An arginine on one strand of the target, a bacterial protein annotated as plasmid stabilization system, meets two aspartates and a stretch of backbone from the starting antibody Fv. The rest of the site takes in neighboring strands and a helix bearing both hydrophobic and charged side chains. All structures and effects on binding described here come from computer modelling, with none measured in the laboratory.

Target sequence: MYKRFYSLFSKDDLEKLEERERRQTILKIRQLTFPFPDSLNIKKMSGKSDLYRMKTGKIRVLFYIDHELKRIIIRKIGFRKDVYRKLKN

Starting Fv sequence: VH: QVQLVQSGAEVKKPGASVKVSCKASGYTFRGADINWVRQATGQGLEWMGWMDPADGDTGYAQKFQGRVTMTRNTSISTAYMELSSLRSEDTAVYYCAREMMIDVDNDTDATGVWGQGTTVTVSS VL: QSVLTQPPSVSAAPGQKVTISCSGSSSIIGGNYVYWYQQLPGTAPKLLIYSNSNRPSGIPDRFSGSKSGTSATLGITGLQTGDEADYYCGTFDENSNQAAVFGGGTKLTVL

Modelled complex:
Amino acid sequence: MYKRFYSLFSKDDLEKLEERERRQTILKIRQLTFPFPDSLNIKKMSGKSDLYRMKTGKIRVLFYIDHELKRIIIRKIGFRKDVYRKLKN
Amino acid sequence: QVQLVQSGAEVKKPGASVKVSCKASGYTFRGADINWVRQATGQGLEWMGWMDPADGDTGYAQKFQGRVTMTRNTSISTAYMELSSLRSEDTAVYYCAREMMIDVDNDTDATGVWGQGTTVTVSS
Amino acid sequence: QSVLTQPPSVSAAPGQKVTISCSGSSSIIGGNYVYWYQQLPGTAPKLLIYSNSNRPSGIPDRFSGSKSGTSATLGITGLQTGDEADYYCGTFDENSNQAAVFGGGTKLTVL
């Protein structure tokens, strides 16, 4: 079973969401595992190994997956423009 | 289990450079930022910058801009901090610290990890 | 010097309680989560409180954190001699691309 972690800033991102969006996002994150459930809207980020994006409503969740340690690391949560601005490469 | 192990103490002359290493184990190295913080004897904590191991991005404190370089080698899960043009006031203990990670299923299982520190002494 | 202001020292007897304040601007304190670190003599700092009031696993509940307005407070009840340490508040300033800001530190003496 893959263990899930928030990075500090992703936890802060989550806490800043309005209640309805925060609650919905938490529910989707708790379903996140590998292999990915069909019910989750997940896409692998182009050109980046093991970096993925999950959509829930207008919210994007960027996460890293480590298959050796069986970890999923949530790195960023937010609206489309806020989430992708750190992806400069 | 989660551990940051830093390189050993350094003695340098003014004008030299120092490069401190920070080897990570027990967690996903690319999954969390590394911060560098220094502390002169009897003084408080001074933040130097952050480095994102996933892509090598950095943000440096203005005081160190132009003198500090933070890098990593992901194949050996190691972060580096290099400080150039050393002066006597750069004498300090240098720490690497990993961004805190919080277990999704157990909020009380949050970990913030600091290396043991590397003493750098700059003297003529 | 520090944009986060802490008293330089506090003291109390074993079994008593103390509070350590961390004051700043509405942008630096009001706009950011506050973290607390304990540094025992001769050791690296250790995370004590995160996101204003949360305790990591392994931190006893006699340590507490709160934030109100432009001030954050670390509370310690049931003081023990092993609590003698330096205590730092800190923030990651969202307006400065998550630059960390530390208070000047507070030395706690248990008499």

Residues are numbered sequentially along each chain. Antibody residues are labelled heavy or light. The arginine is target Arg75, which forms salt bridges with heavy Asp33 and heavy Asp52. In CDR-H3, heavy Met100, Ile102 and Val104 pair backbone to backbone with target Leu8, Tyr6 and Arg4, much like an added strand. The light chain covers the helix at target Leu8, Phe9, Asp12, Glu15 and Lys16. Each variant is made from and compared with the parent, the best design up to that point.

Variant 1 changes heavy Arg30 to Asn, which is predicted to be harmless but brings no gain. Both residues at this CDR-H1 position rest against target Tyr64 and hydrogen bond to it, and the backbone bond to target Arg75 persists. Neither the length nor the charge of arginine seems necessary for these contacts. The parent stays.

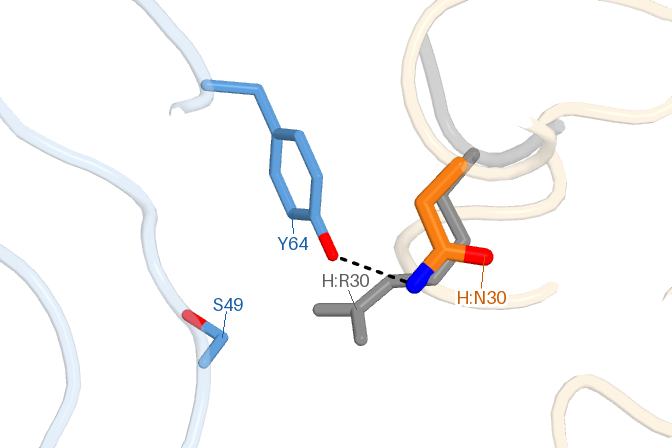
Heavy Arg30 to Asn, with the old side chain in gray, the new one in orange, and target Ser49 and Tyr64 in blue. Dashes in these pictures mark polar contacts in a single prediction; the text goes by what most predictions agree on, which may be fewer bonds.

Variant 2 combines heavy Gly31 to Glu, heavy Ala54 to Gln and heavy Val104 to Glu, and is predicted to be very harmful. In the parent, heavy Gly31 bonds through its backbone to target Arg75, heavy Ala54 in CDR-H2 grazes target Tyr64 and Arg75, and heavy Val104 nestles among target Arg4, Phe5, Tyr6 and Ile29. The variant cannot be placed reliably on the target, so its contacts are unknown. A carboxylate in the largely hydrophobic surroundings of the valine is a plausible cause, though the other changes may contribute. None is kept.

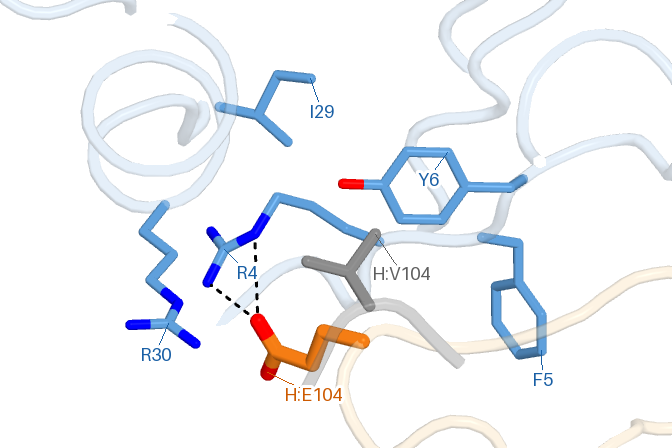
Heavy Val104 to Glu, with target Arg4, Phe5, Tyr6, Ile29 and Arg30.

Variant 3 takes heavy Thr28 to Asn and heavy Arg30 to Ser, a CDR-H1 pair predicted to be strongly harmful. The parent's threonine hydrogen bonds to target Asp66 and lies against it and target Ile73, while its arginine engages target Tyr64. No trustworthy complex emerges for the variant. Since heavy position 30 tolerates asparagine, suspicion falls on losing the branched threonine, but serine is not tested alone. The parent is retained.

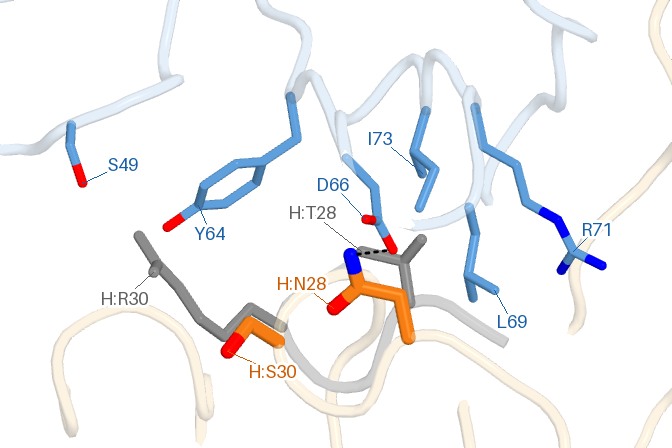
Heavy Thr28 to Asn and heavy Arg30 to Ser, near target Tyr64, Asp66 and Ile73.

In variant 4, heavy Asp52 to Asn is predicted to be helpful. This CDR-H2 residue trades its salt bridge with target Arg75 for a hydrogen bond, and heavy Arg30 lets go of target Tyr64. The contacts alone do not explain the gain. One possibility is that heavy Asp33 already offsets the arginine's charge, making a neutral amide cheaper to bury than a second carboxylate. This variant becomes the parent.

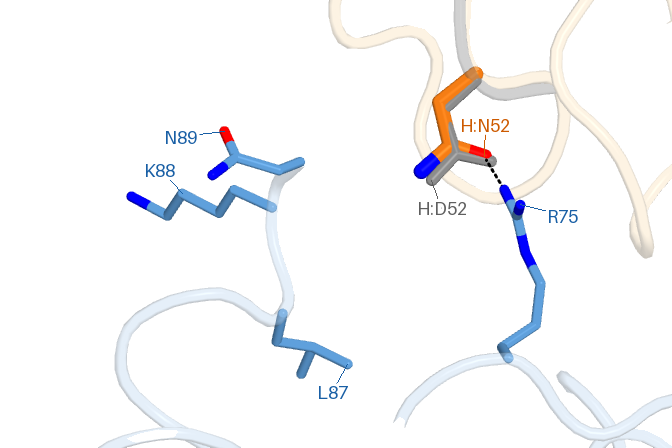
Heavy Asp52 to Asn, beside target Arg75, Leu87, Lys88 and Asn89.

Variant 5 carries heavy Asn52 to Asp, heavy Ala54 to Tyr and heavy Val104 to Ile; together they are predicted to be harmful. The salt bridge to target Arg75 returns. Where alanine touches only target Tyr64, tyrosine also reaches target Leu51 and bonds to the backbone of target Ser49. Isoleucine keeps the valine's contacts and adds target Ile74, while heavy Glu99 stops leaning on target Phe9. The added packing does not produce a better design, perhaps because the preceding gain is undone, although crowding by isoleucine is also possible. All three are dropped.

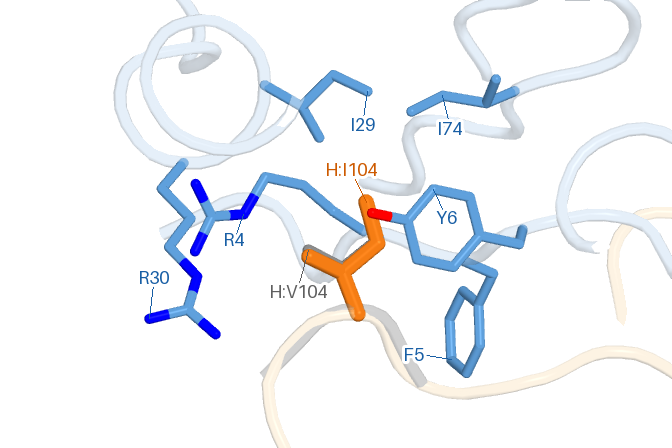
Heavy Val104 to Ile, among target Arg4, Phe5, Tyr6, Ile29 and Ile74.

Variant 6 pairs heavy Ala54 to Tyr with heavy Met101 to Leu and is predicted to be helpful. The tyrosine keeps the contact with target Tyr64 and extends to target Ser49, hydrogen bonding to its backbone. Leucine lies on target Phe5 and Ile73 as methionine does, and also meets target Ser7. Heavy Thr28 and heavy Arg30 gain contact with target Tyr64, whereas heavy Asn52 loses its bond to target Arg75 and heavy Glu99 loosens its hold on target Leu8 and Phe9. Fuller coverage of the strands may account for the gain, but the credit cannot be divided. Both changes enter the parent.

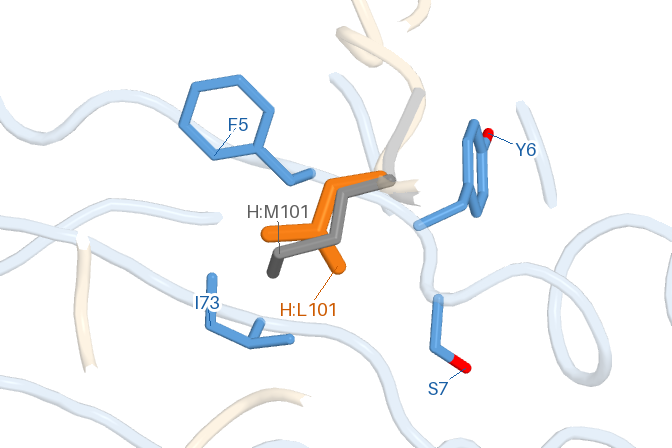
Heavy Met101 to Leu, with target Phe5, Tyr6, Ser7 and Ile73.

Light Gln98 to Met, variant 7, is predicted to be harmless, leaving the design level with the parent. Either side chain at this CDR-L3 position rests on target Phe9. They are similar in length, and replacing the amide with a thioether apparently adds little against the ring. Glutamine remains.

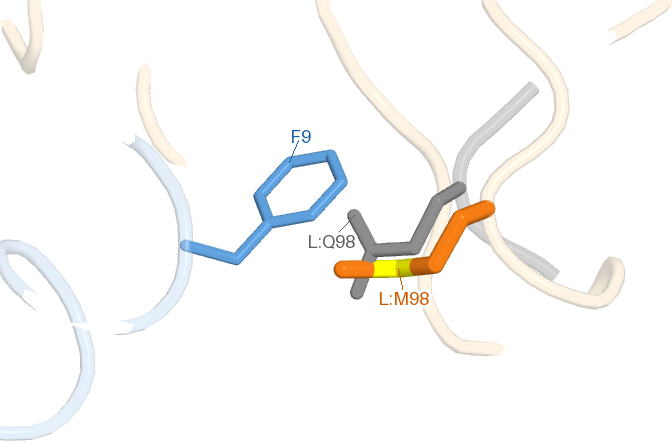
Light Gln98 to Met, next to target Phe9.

Variant 8 makes the changes heavy Tyr54 to Ala, heavy Glu99 to Asn and heavy Met100 to Pro, with a predicted effect that is neutral overall. Alanine gives up the tyrosine's hold on target Ser49 and Tyr64. Asparagine bonds to the backbone of target Asn89, replacing the glutamate's links to target Leu8 and Arg75. Proline preserves both packing and backbone pairing with target Leu8, presumably using its carbonyl, as it has no amide hydrogen. Elsewhere, heavy Asp33 loses its salt bridge and heavy Ile102 gains contact with target Leu8. Gains and losses may cancel, and the parent stands.

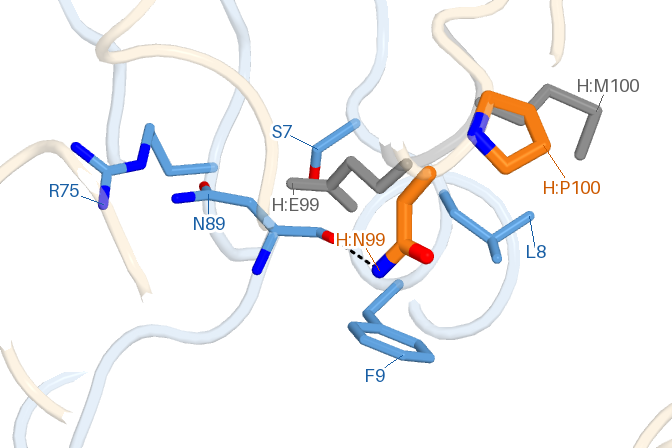
Heavy Met100 to Pro and heavy Glu99 to Asn, with target Ser7, Leu8, Phe9, Arg75 and Asn89.

Variant 9 changes heavy Gly31 to Ser and is predicted to be harmful. Serine keeps the backbone bond to target Arg75 and touches target Tyr64. However, heavy Arg30 loses that same tyrosine, and heavy Tyr54 loses its bond to target Ser49. The small polar side chain seems to disturb its neighbors while offering little in return. It is not kept.

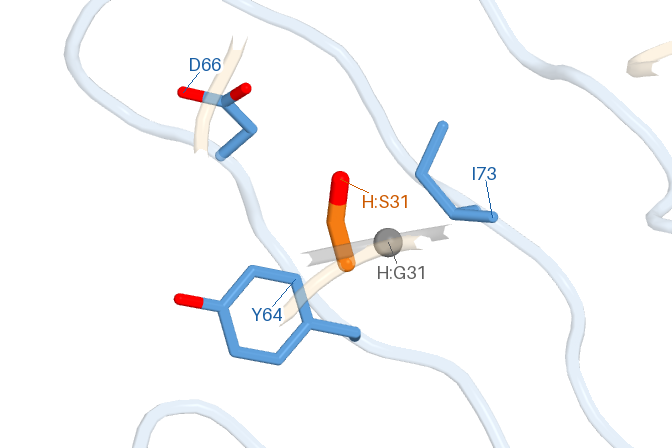
Heavy Gly31 to Ser, facing target Tyr64, Asp66 and Ile73.

Variant 10 changes heavy Gly31 to Phe, which is predicted to be helpful. The backbone bond to target Arg75 disappears, and the ring spreads across target Asp50, Tyr64, Ile65, Asp66 and Ile73. Heavy Thr28 and heavy Arg30 both lose contact with target Tyr64. Like serine, phenylalanine costs its neighbors something, but it probably buries enough surface, including aromatic and aliphatic side chains, to repay the loss. The parent now carries heavy Phe31.

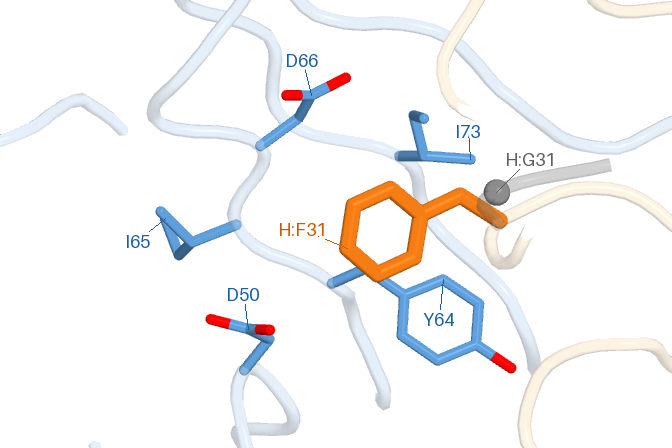
Heavy Gly31 to Phe, facing target Asp50, Tyr64, Ile65, Asp66 and Ile73.

Heavy Asp57 to Glu, heavy Asp103 to Glu and heavy Asp107 to Thr make up variant 11, predicted to be harmless without being an improvement. The longer acid at heavy position 57 settles against target Lys86, which aspartate only brushes. In CDR-H3, heavy Glu103 stays on target Phe5 but loses the salt bridge to target Lys3, and heavy Thr107 gives up the one to target Lys11. These ion pairs may be worth little, as is common where water competes for them, or new packing may offset their loss. The parent is unchanged.

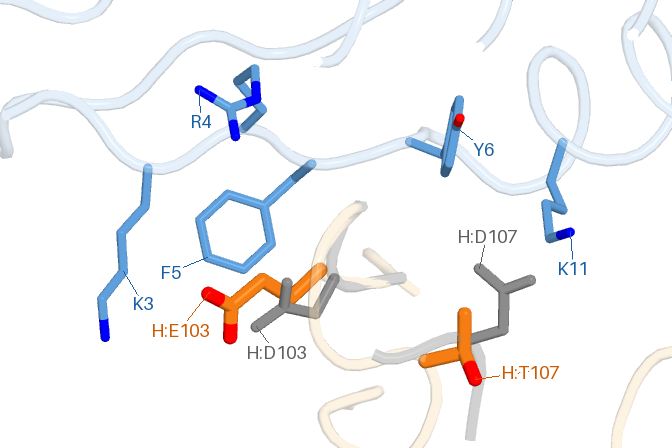
Heavy Asp103 to Glu and heavy Asp107 to Thr, near target Lys3, Phe5 and Lys11.

For variant 12, heavy Arg30 to His with heavy Asp107 to Glu, the prediction is essentially no change. In this parent the arginine forms a salt bridge with target Asp50, whereas histidine finds no lasting partner. Glutamate maintains the bridge to target Lys11. In line with variant 1, heavy position 30 does not appear to need arginine. Neither change is carried forward.

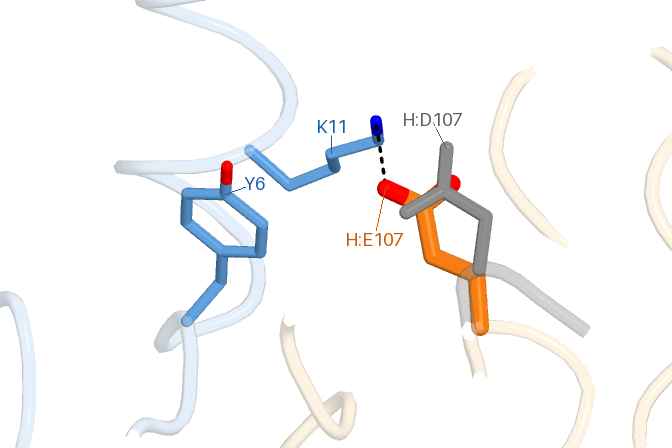
Heavy Asp107 to Glu, with target Tyr6 and Lys11.

Variant 13 brings together heavy Tyr27 to Ala, heavy Asn52 to Asp and heavy Asp57 to Ala, and is predicted to be harmful. Heavy position 27 only skims target Leu69 before and after, and heavy position 57 loses a faint contact with target Lys86. Heavy Asp52 restores the salt bridge to target Arg75, while heavy Thr28 and heavy Tyr54 lose packing against target Asp66 and Leu51, respectively. The result fits a preference for asparagine at heavy position 52, though removing a large tyrosine could also unsettle CDR-H1. The set is discarded.

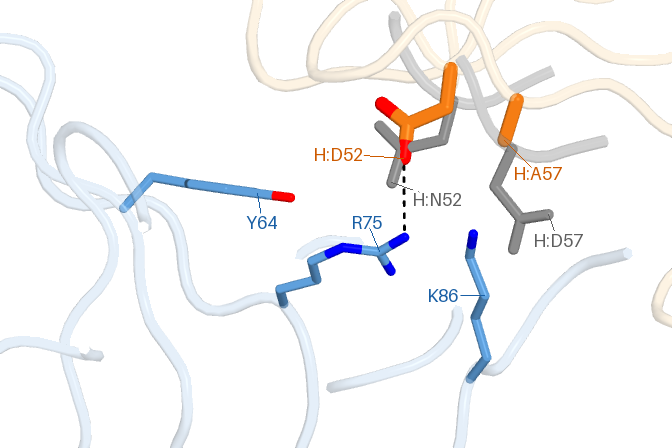
Heavy Asn52 to Asp and heavy Asp57 to Ala, with target Tyr64, Arg75 and Lys86.

Variant 14 introduces heavy Met100 to Ile, light Tyr33 to Ser and light Ala99 to Tyr, a combination predicted to be helpful. Isoleucine holds target Leu8 through backbone and side chain, as methionine does. In CDR-L1, a ring lying against target Asp12 gives way to a serine that hydrogen bonds to it through both hydroxyl and backbone, although light Tyr35 loses its own bond there. In CDR-L3, tyrosine reaches target Phe9, where alanine has no stable contact. Light Asn32, Tyr50 and Phe92 also gain contacts with target Lys16, Leu8 and Asp12, respectively. Donors for the carboxylate and a ring for the phenylalanine plausibly suit the helix, but no single change is isolated. All three pass into the parent.

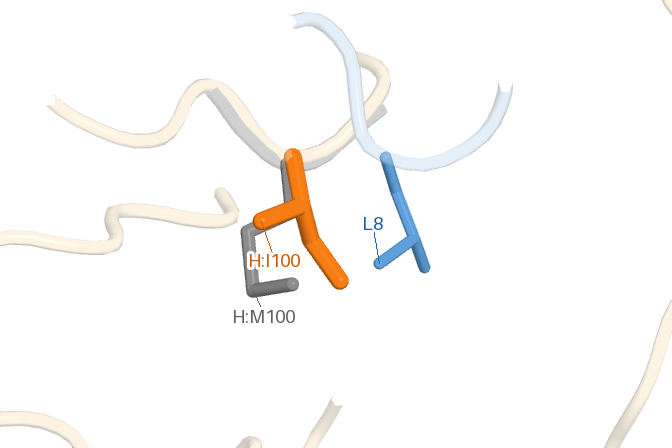
Heavy Met100 to Ile, against target Leu8.

In variant 15, heavy Phe31 to Asn and heavy Ile102 to Gln are together predicted to be severely harmful. Of the ring's broad footprint, asparagine retains only target Tyr64 and Ile73. Glutamine keeps the backbone pairing with target Tyr6 and the contact with target Lys11, but loses target Leu8. Some light chain contacts with the helix vanish too. Both changes put an amide in place of a hydrophobic group, so lost nonpolar burial is a likely cause, with each one's share unknown. The parent is kept.

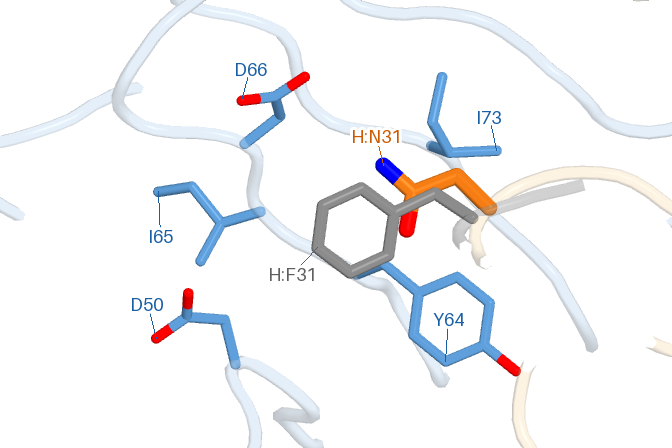
Heavy Phe31 to Asn, with target Asp50, Tyr64, Ile65, Asp66 and Ile73.

Variant 16, light Tyr35 to Asp, is predicted to be harmless and about equal to the parent. The tyrosine lies against target Leu8, which the short aspartate hardly reaches. Light Asn32, Tyr50 and Phe92 also lose the contacts gained in variant 14. The contacts do not explain why this costs so little. Tyrosine stays.

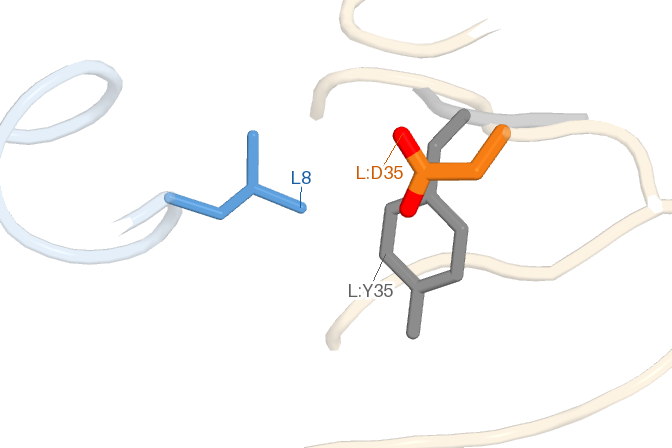
Light Tyr35 to Asp, beside target Leu8.

The best design overall is variant 14, which has a confidently modelled interface and is predicted to bind far better than the starting Fv. It carries heavy Gly31 to Phe, Asp52 to Asn, Ala54 to Tyr, Met100 to Ile and Met101 to Leu, along with light Tyr33 to Ser and Ala99 to Tyr.

Final Fv sequence: VH: QVQLVQSGAEVKKPGASVKVSCKASGYTFRFADINWVRQATGQGLEWMGWMNPYDGDTGYAQKFQGRVTMTRNTSISTAYMELSSLRSEDTAVYYCAREILIDVDNDTDATGVWGQGTTVTVSS VL: QSVLTQPPSVSAAPGQKVTISCSGSSSIIGGNSVYWYQQLPGTAPKLLIYSNSNRPSGIPDRFSGSKSGTSATLGITGLQTGDEADYYCGTFDENSNQYAVFGGGTKLTVL

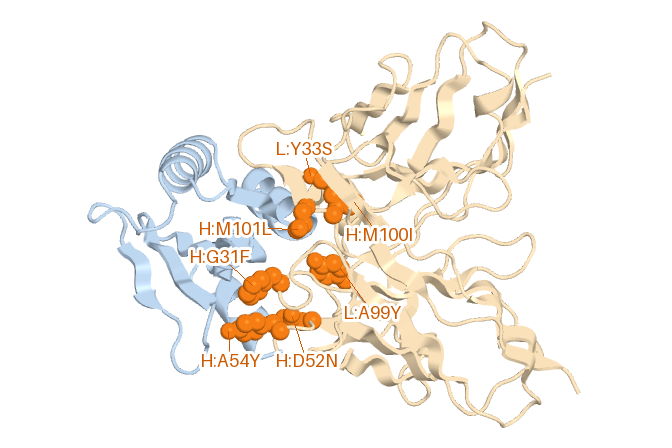
The whole final complex, with the target in pale blue, the antibody in pale orange and side chains that differ from the start as orange spheres.

Against this target, the predictions favor a CDR-H3 that pairs its backbone with target Arg4, Tyr6 and Leu8 and presents hydrophobic side chains at heavy positions 100, 101, 102 and 104. They favor phenylalanine at heavy position 31, over target Tyr64 and Ile73, and neutral asparagine at heavy position 52, leaving heavy Asp33 to pair with target Arg75. Those two preferences each rest on a single change. Support comes only from combinations for heavy Tyr54 at the target Ser49 loop, light Ser33 at target Asp12 and light Tyr99 on target Phe9.

Heavy positions 30, 103 and 107 and light positions 35 and 98 show some latitude, even where a salt bridge is lost. The predictions argue against serine at heavy position 31 and aspartate at heavy position 52. With less certainty, since the changes come in groups, they also argue against other polar side chains at heavy position 31, polar or charged ones at heavy positions 102 and 104, and replacing heavy Thr28 at target Asp66.